The target is GTP cyclohydrolase from Helicobacter, possibly just one domain of it: MNKLFLIKITYIKPIEIVEKIRPMHRDYLKEGYKNKLLLLSGPHKEYNNKLGGIIIGKFKDMAQADNFAKNDPFYLNQTATYEIIEFEAVLFDNTLEKLFCNE

Our starting binder is a nanobody of 121 residues: QVQLVESGGGLVQAGGSLRLSCAASGFTISKTMMHWYRQAPGKEREWVAAITVGGDLTHYADSVKGRFTISRDNAKNTVYLQMNSLKPEDTAVYYCNVALEETTFTFKDYWGQGTQVTVSS

Computed backbone of the complex, before any changes:
């Protein structure tokens, strides 16, 4: 059974470098959606003077989530750091039930 | 031990050219994104150029685009910055930089000591 993970990306390079890598990152995420690993992703608003993004995905375990992050172009080019948190969908809108409860 | 050593700086007339070198040891440059930064007197350090991991994709700050070229020689573990059509505003100490993973998902920046470039009018 696949589990839910939040992956929080925090940029550690200047924004102009992040913008150069972002197209490759987005292409990589498109493959994650095609492989049915990702549910939702996007850049977050500035928080604690830092920029970054959030990814919500379904992975078998933490090891699979870690491996997904380590193949991200932002990781491969030392452009961002990552926090990965497993969580449980205890309460959710009924329209999301199929996404969280399959498998 | 990780070390970056810049060389090739000097005094040059406006319109001239210089080639900077950054010799790296303690890690493999082909597996990292490599950067050049510069710092003019009284100013903050600013990013100049980068070359991506695993390829020859290169990126430049607007102020140097079309004049500077970053490259690398993986066999020599060395990064270069070819600087053409130099202007007095390019006067700065130039630094080579890499971020290497210290623990899972944490990176530490390494810097060289820098090489001085002075462009006279």

We number each chain sequentially, without an antibody numbering scheme. Every structure here is computed, and every verdict on binding comes from a prediction rather than a measurement.

On the target, a loop carrying I12, K13 and P14 leads into a helix presenting E16, I17, K20, I21 and M24. Nearby lie helical D66, A69, K70, Y75, L76 and N77, then Q78 in a loop, and strand residues A80, T81, Y82 and I84. The nanobody meets the first helix with CDR1, CDR2 and some framework, while CDR3 reaches across Y75 to the strand.

We begin with M33L, in the binder's CDR1, and it ranks worse than the starting design. Methionine packs against the target's I17, I21 and N77, with a backbone hydrogen bond to Q78. With leucine, the binder cannot be placed confidently. Leucine is similarly hydrophobic, so perhaps its branched shape fits this space poorly. We keep the starting design.

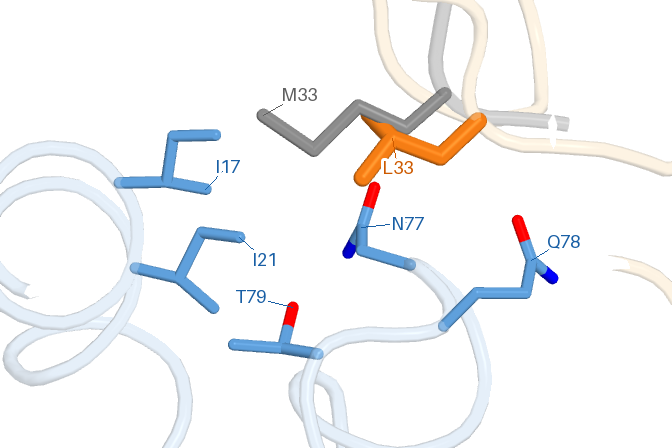
M33L beside target I17, I21, N77 and Q78, with the old side chain gray, the new one orange and the target's residues blue. Throughout, dashed lines are the polar contacts of just the one model drawn; the text follows the consensus of the predictions, so the two can differ.

Next comes A99S+F105G, both in CDR3, which is predicted to bind more weakly. The binder's A99 rests against target Q78. Its F105 lies on A69, K70, Y75, Y82 and I84, and its backbone hydrogen-bonds to T81. The mutant has no reliable pose. Losing that ring is the natural suspect, although we cannot separate it from the serine. Neither mutation stays.

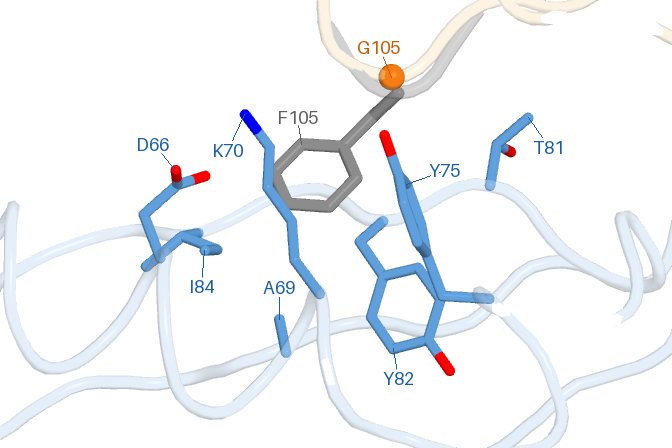
F105G with target A69, K70, Y75, Y82 and I84.

With T52L+T106I, the modelled interaction gets stronger. In CDR2, threonine 52 only grazes the target's I21 and N77, whereas leucine packs against M24. In CDR3, threonine 106 brushes T81, and isoleucine makes no lasting contact. A longer nonpolar side chain reaching the hydrophobic helix face is a plausible explanation, but the mutations arrive together. The pair becomes the best design so far.

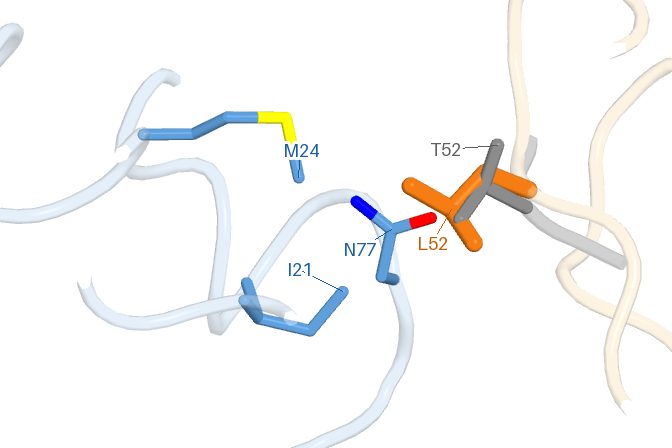
T52L with target I21, M24 and N77.

On that background, E101T ranks far worse. This CDR3 glutamate both hydrogen-bonds to the target's Y75 and lies against it, and with threonine the prediction finds no convincing pose. Since this is a single mutation, the loss belongs to position 101. Threonine probably lacks the reach, or the carboxylate, to engage the tyrosine. E101 stays.

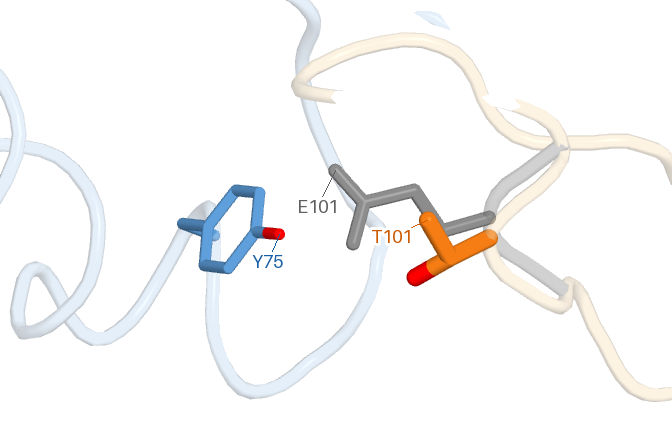
E101T with target Y75.

F105Y+F107I is predicted to bind far more weakly than the best design so far. Binder F105 covers the patch around target Y82 and I84, and F107 sits against I12, Y75 and Q78. After the change, the binder's placement is uncertain. Tyrosine may put a hydroxyl where it has no partner, or isoleucine may be a poor substitute for a flat ring. Both phenylalanines remain.

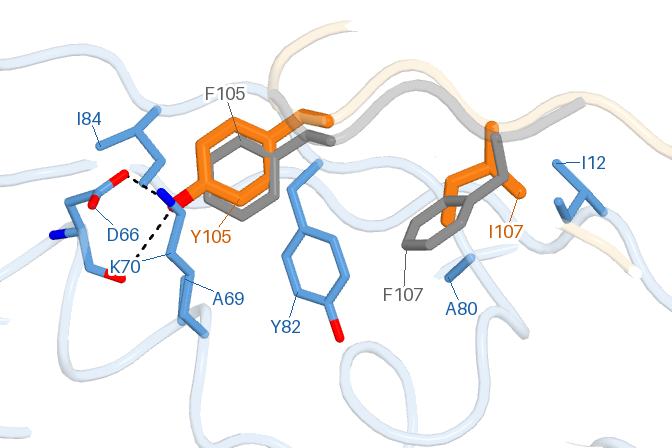
F105Y+F107I with target I12, A69, K70, Y82 and I84.

For L52Y+F105D, the modelled interaction is much weaker. The leucine that touches target M24 becomes a bulky aromatic, and the ring at 105 becomes a short acid. No dependable pose emerges, so we can only reason from chemistry: aspartate would be costly to bury on a largely nonpolar patch near the target's D66, and tyrosine may crowd the helix. We discard the pair.

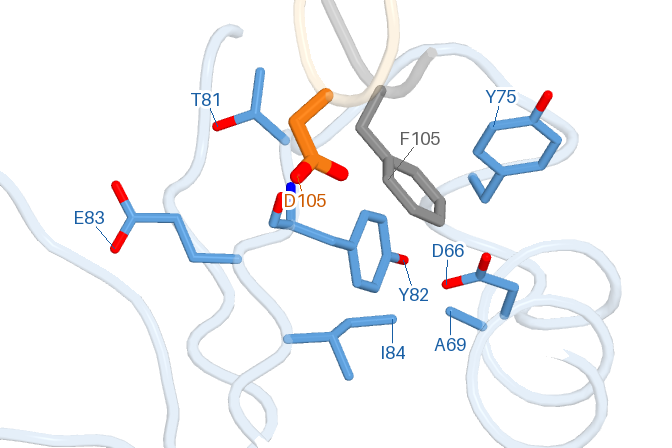
F105D, laid onto the earlier design's pose, with target D66, A69, Y75, Y82 and I84.

Now T32V, in CDR1, which ranks better. Threonine hardly reaches the target's Q78, while valine packs against it. These side chains have nearly the same shape, with a methyl replacing a hydroxyl, so the inference is that a small nonpolar group suits this spot. Even a polar residue like glutamine offers carbon atoms to pack against. V32 joins the best design so far.

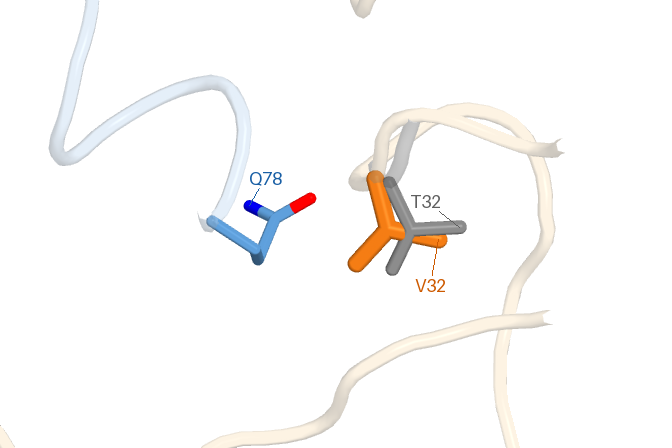
T32V with target Q78.

M33A+T104S is predicted to bind far more tightly. Alanine 33 gives up methionine's contacts with target I17 and I21, but keeps N77 and the backbone hydrogen bond to Q78. In CDR3, serine 104 hydrogen-bonds to K70, which threonine only skimmed.

The neighbors rearrange too. Binder A50 now meets I17 as H35 leaves it, L52 moves from M24 to I21, and W47 picks up P14. A small residue at 33 may let the surfaces settle together in a way that methionine and leucine do not, though the serine could share the credit. We carry both forward.

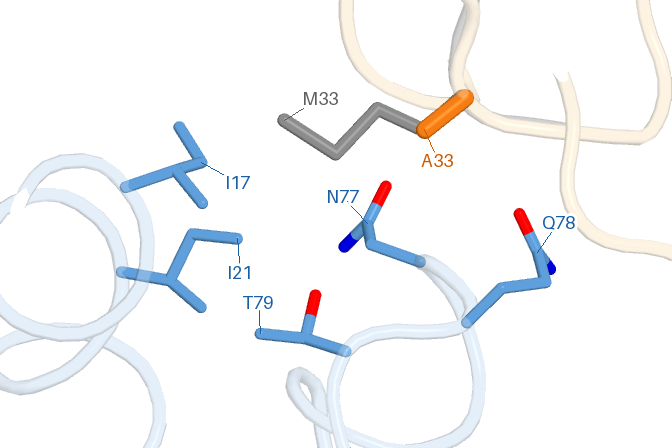
M33A with target I17, I21, N77 and Q78.

V32T+L52F ranks far worse than that design. The restored threonine hydrogen-bonds to target Q78 where valine packed. Phenylalanine keeps leucine's contacts with I21 and N77 and extends to I17 and K20. Binder L57 and A99 also gain contacts, but framework Y37 and W47 lose P14, and W47 loses E16. The ring may be levering the framework away, and we have also undone a helpful mutation. Touching more residues need not mean fitting better. V32 and L52 stay.

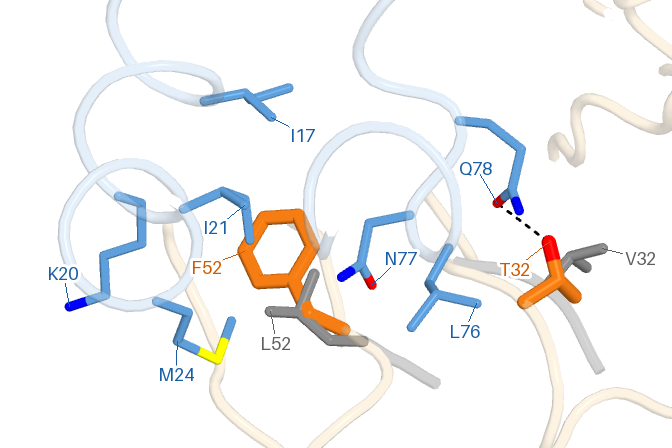
V32T+L52F with target I17, K20, I21, N77 and Q78.

With L57I+F105W, the modelled interaction strengthens. In CDR2, isoleucine 57 packs on target M24, which leucine scarcely touched. Tryptophan keeps the same partners that phenylalanine has by now, D66, A69, K70, Y75, Y82 and I84, along with the backbone bond to T81. Framework D62 gains a salt bridge to K20, while W47 loses P14 and S104 loses its bond to K70. The larger ring may cover its patch more fully, but isoleucine could equally be responsible. This is now the best design so far.

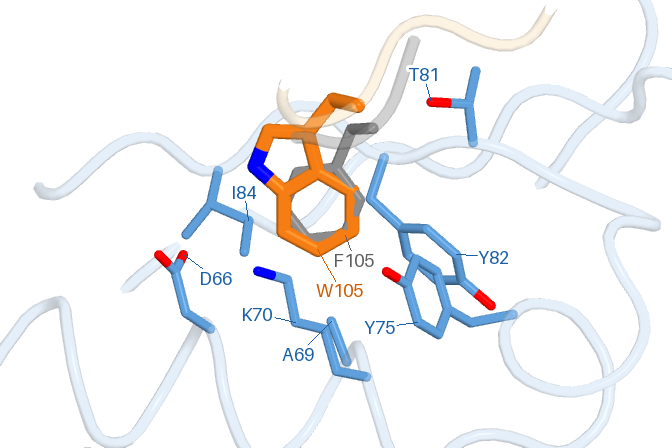
F105W with target D66, A69, K70, Y75, Y82 and I84.

W105M+F107I is predicted to bind more weakly. Methionine reaches the same target residues as tryptophan, although its backbone bonds to Y82 instead of T81. Isoleucine 107 keeps I12 and Q78 and makes a backbone bond to T81, but loses Y75. The binder's D62 also loses its salt bridge, and its K65 sits near the like-charged target K20. Hydrophobicity alone seems insufficient here, and broad rings probably fit better. We keep W105 and F107.

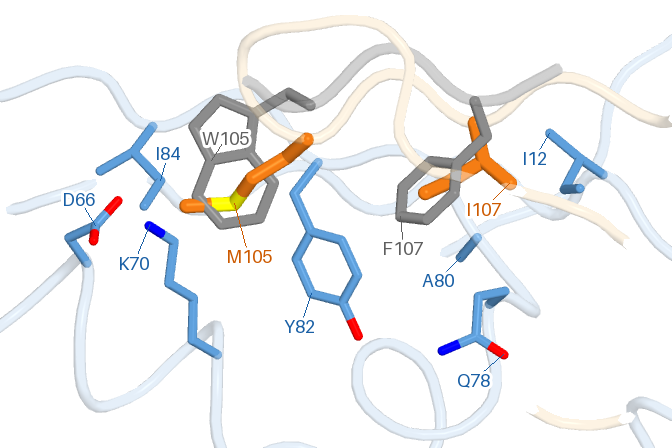
W105M+F107I with target I12, D66, K70, Q78, Y82 and I84.

E101D+D109S ranks worse. Aspartate 101 preserves both the hydrogen bond and the packing with target Y75, while serine 109 gives up CDR3's salt bridge to K13. That lost charge pair is the visible difference, though the shorter acid at 101 may also carry a cost. Neither mutation is kept.

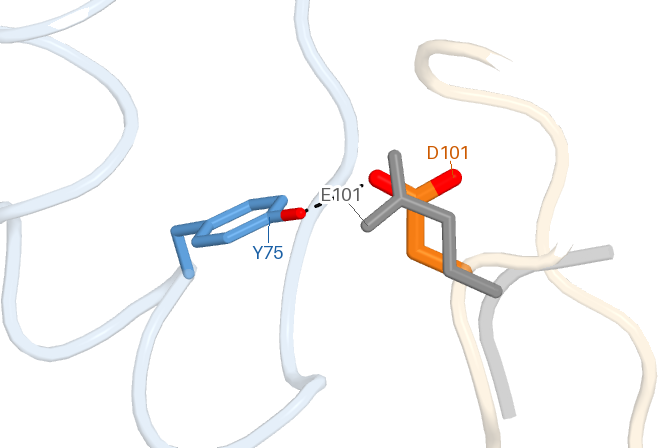
E101D with target Y75.

V32I+L52I weakens the modelled interaction. Isoleucine 32 still packs against target Q78. Leucine 52 by now spans I21, M24 and N77, and isoleucine loses N77. Binder I57 also leaves M24, and D62 loses its salt bridge as K65 comes near K20. Branching closer to the backbone at 52 may shift CDR2, or the extra carbon at 32 may be unwelcome. The best design so far stands.

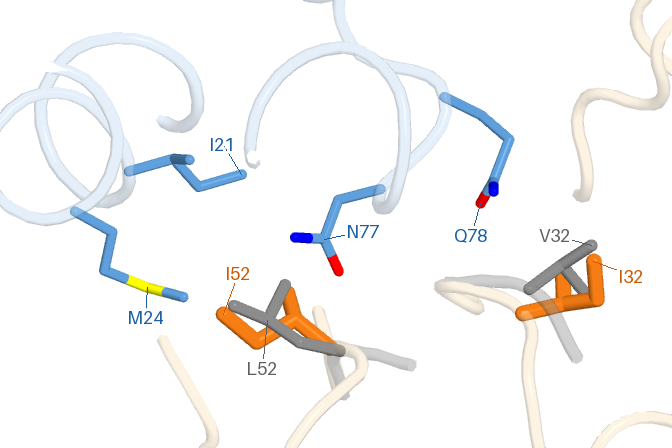
V32I+L52I with target I21, M24, N77 and Q78.

L52D+N97S is predicted to bind less tightly. Aspartate abandons the target's I21 and M24 and only brushes N77, and serine 97 in CDR3 loses asparagine's hydrogen bond to K13. Binder W47 and A99 find new contacts, but A50 and H59 come off I17, and Y37 off P14. A charge probably suits this hydrophobic face poorly, and the lost hydrogen bond may add to the cost. We leave both out.

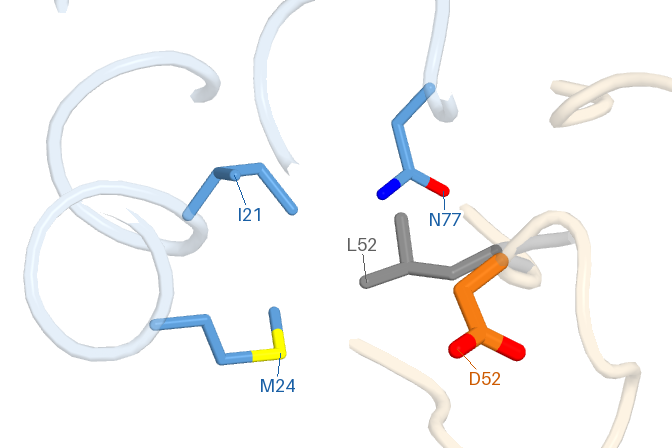
L52D with target I21, M24 and N77.

A33M+W105R ranks far worse. Methionine regains target I17 and I21, while binder L52 loses I21, I57 loses M24 and D62 loses K20. Arginine forms a salt bridge with D66 and hydrogen-bonds to the backbone of Y82, but gives up A69 and the bond to T81. Binder S104 and I106 also pick up contacts. The gains apparently cannot offset crowding at 33, losing the ring at 105, or both. A33 and W105 remain.

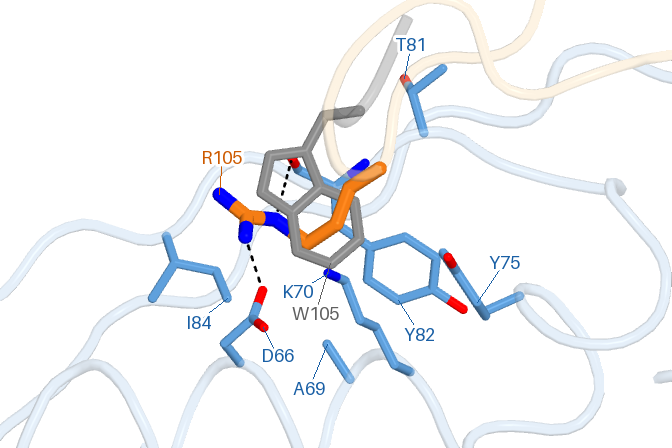
W105R with target D66, A69, K70, Y75, Y82 and I84.

With V53L+F107L, the modelled interaction gets weaker. Leucine 53 in CDR2 does what valine did, packing against target L76 with a backbone bond to N77. Leucine 107 holds I12 and Q78 but loses Y75 and T81. As with isoleucine, this suggests that an aliphatic side chain cannot span what the ring spans, though 107 never changes alone. This pair is dropped.

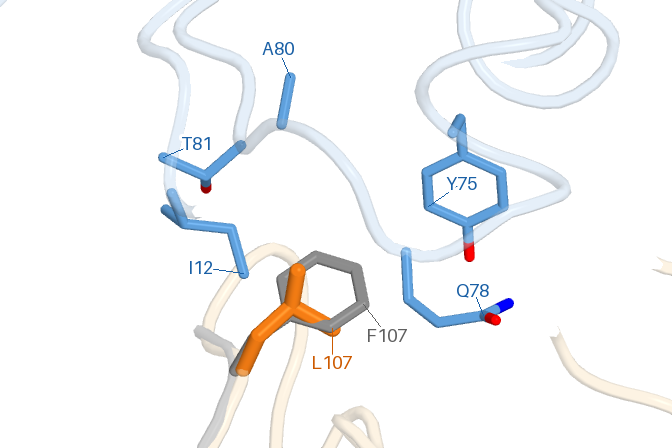
F107L with target I12, Y75, Q78 and T81.

The best design overall therefore carries T32V+M33A+T52L+L57I+T104S+F105W+T106I. It ranks far better than the start, and its predicted interface is confident.

Here is its sequence: QVQLVESGGGLVQAGGSLRLSCAASGFTISKVAMHWYRQAPGKEREWVAAILVGGDITHYADSVKGRFTISRDNAKNTVYLQMNSLKPEDTAVYYCNVALEETSWIFKDYWGQGTQVTVSS

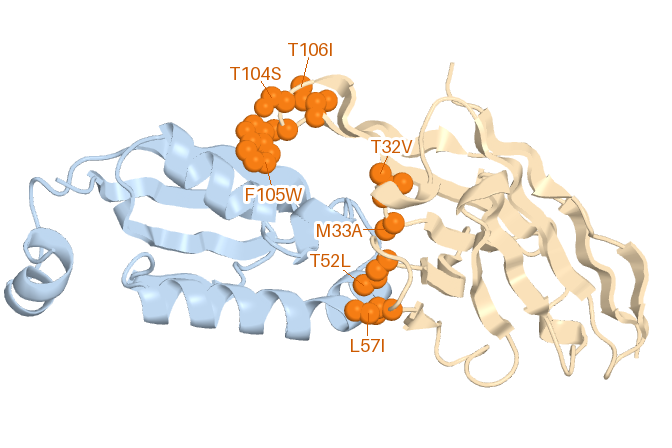
The whole final complex, with the target pale blue, the binder pale orange and the side chains that differ from the start as orange spheres.

So what does this target want? The predictions favor two aromatic side chains in the binder's CDR3: tryptophan, or else phenylalanine, at 105 on the patch from D66 to I84, and phenylalanine at 107 against I12, Y75, Q78 and T81. They favor glutamate at 101 for target Y75, and keeping the binder's N97 and D109 as partners for K13.

In CDR1, they favor small nonpolar residues, valine at 32 and alanine at 33, beside target N77 and Q78. In CDR2, they favor medium aliphatic ones: leucine at 52 and isoleucine at 57 on the I21 and M24 face, and valine at 53 against L76.

The predictions argue against bulk at 33, a ring or charge at 52, threonine at 101, and losing either CDR3 ring. Only the effects of M33L, E101T and T32V are seen in isolation, so the other preferences are inferences from pairs, and all await an experiment.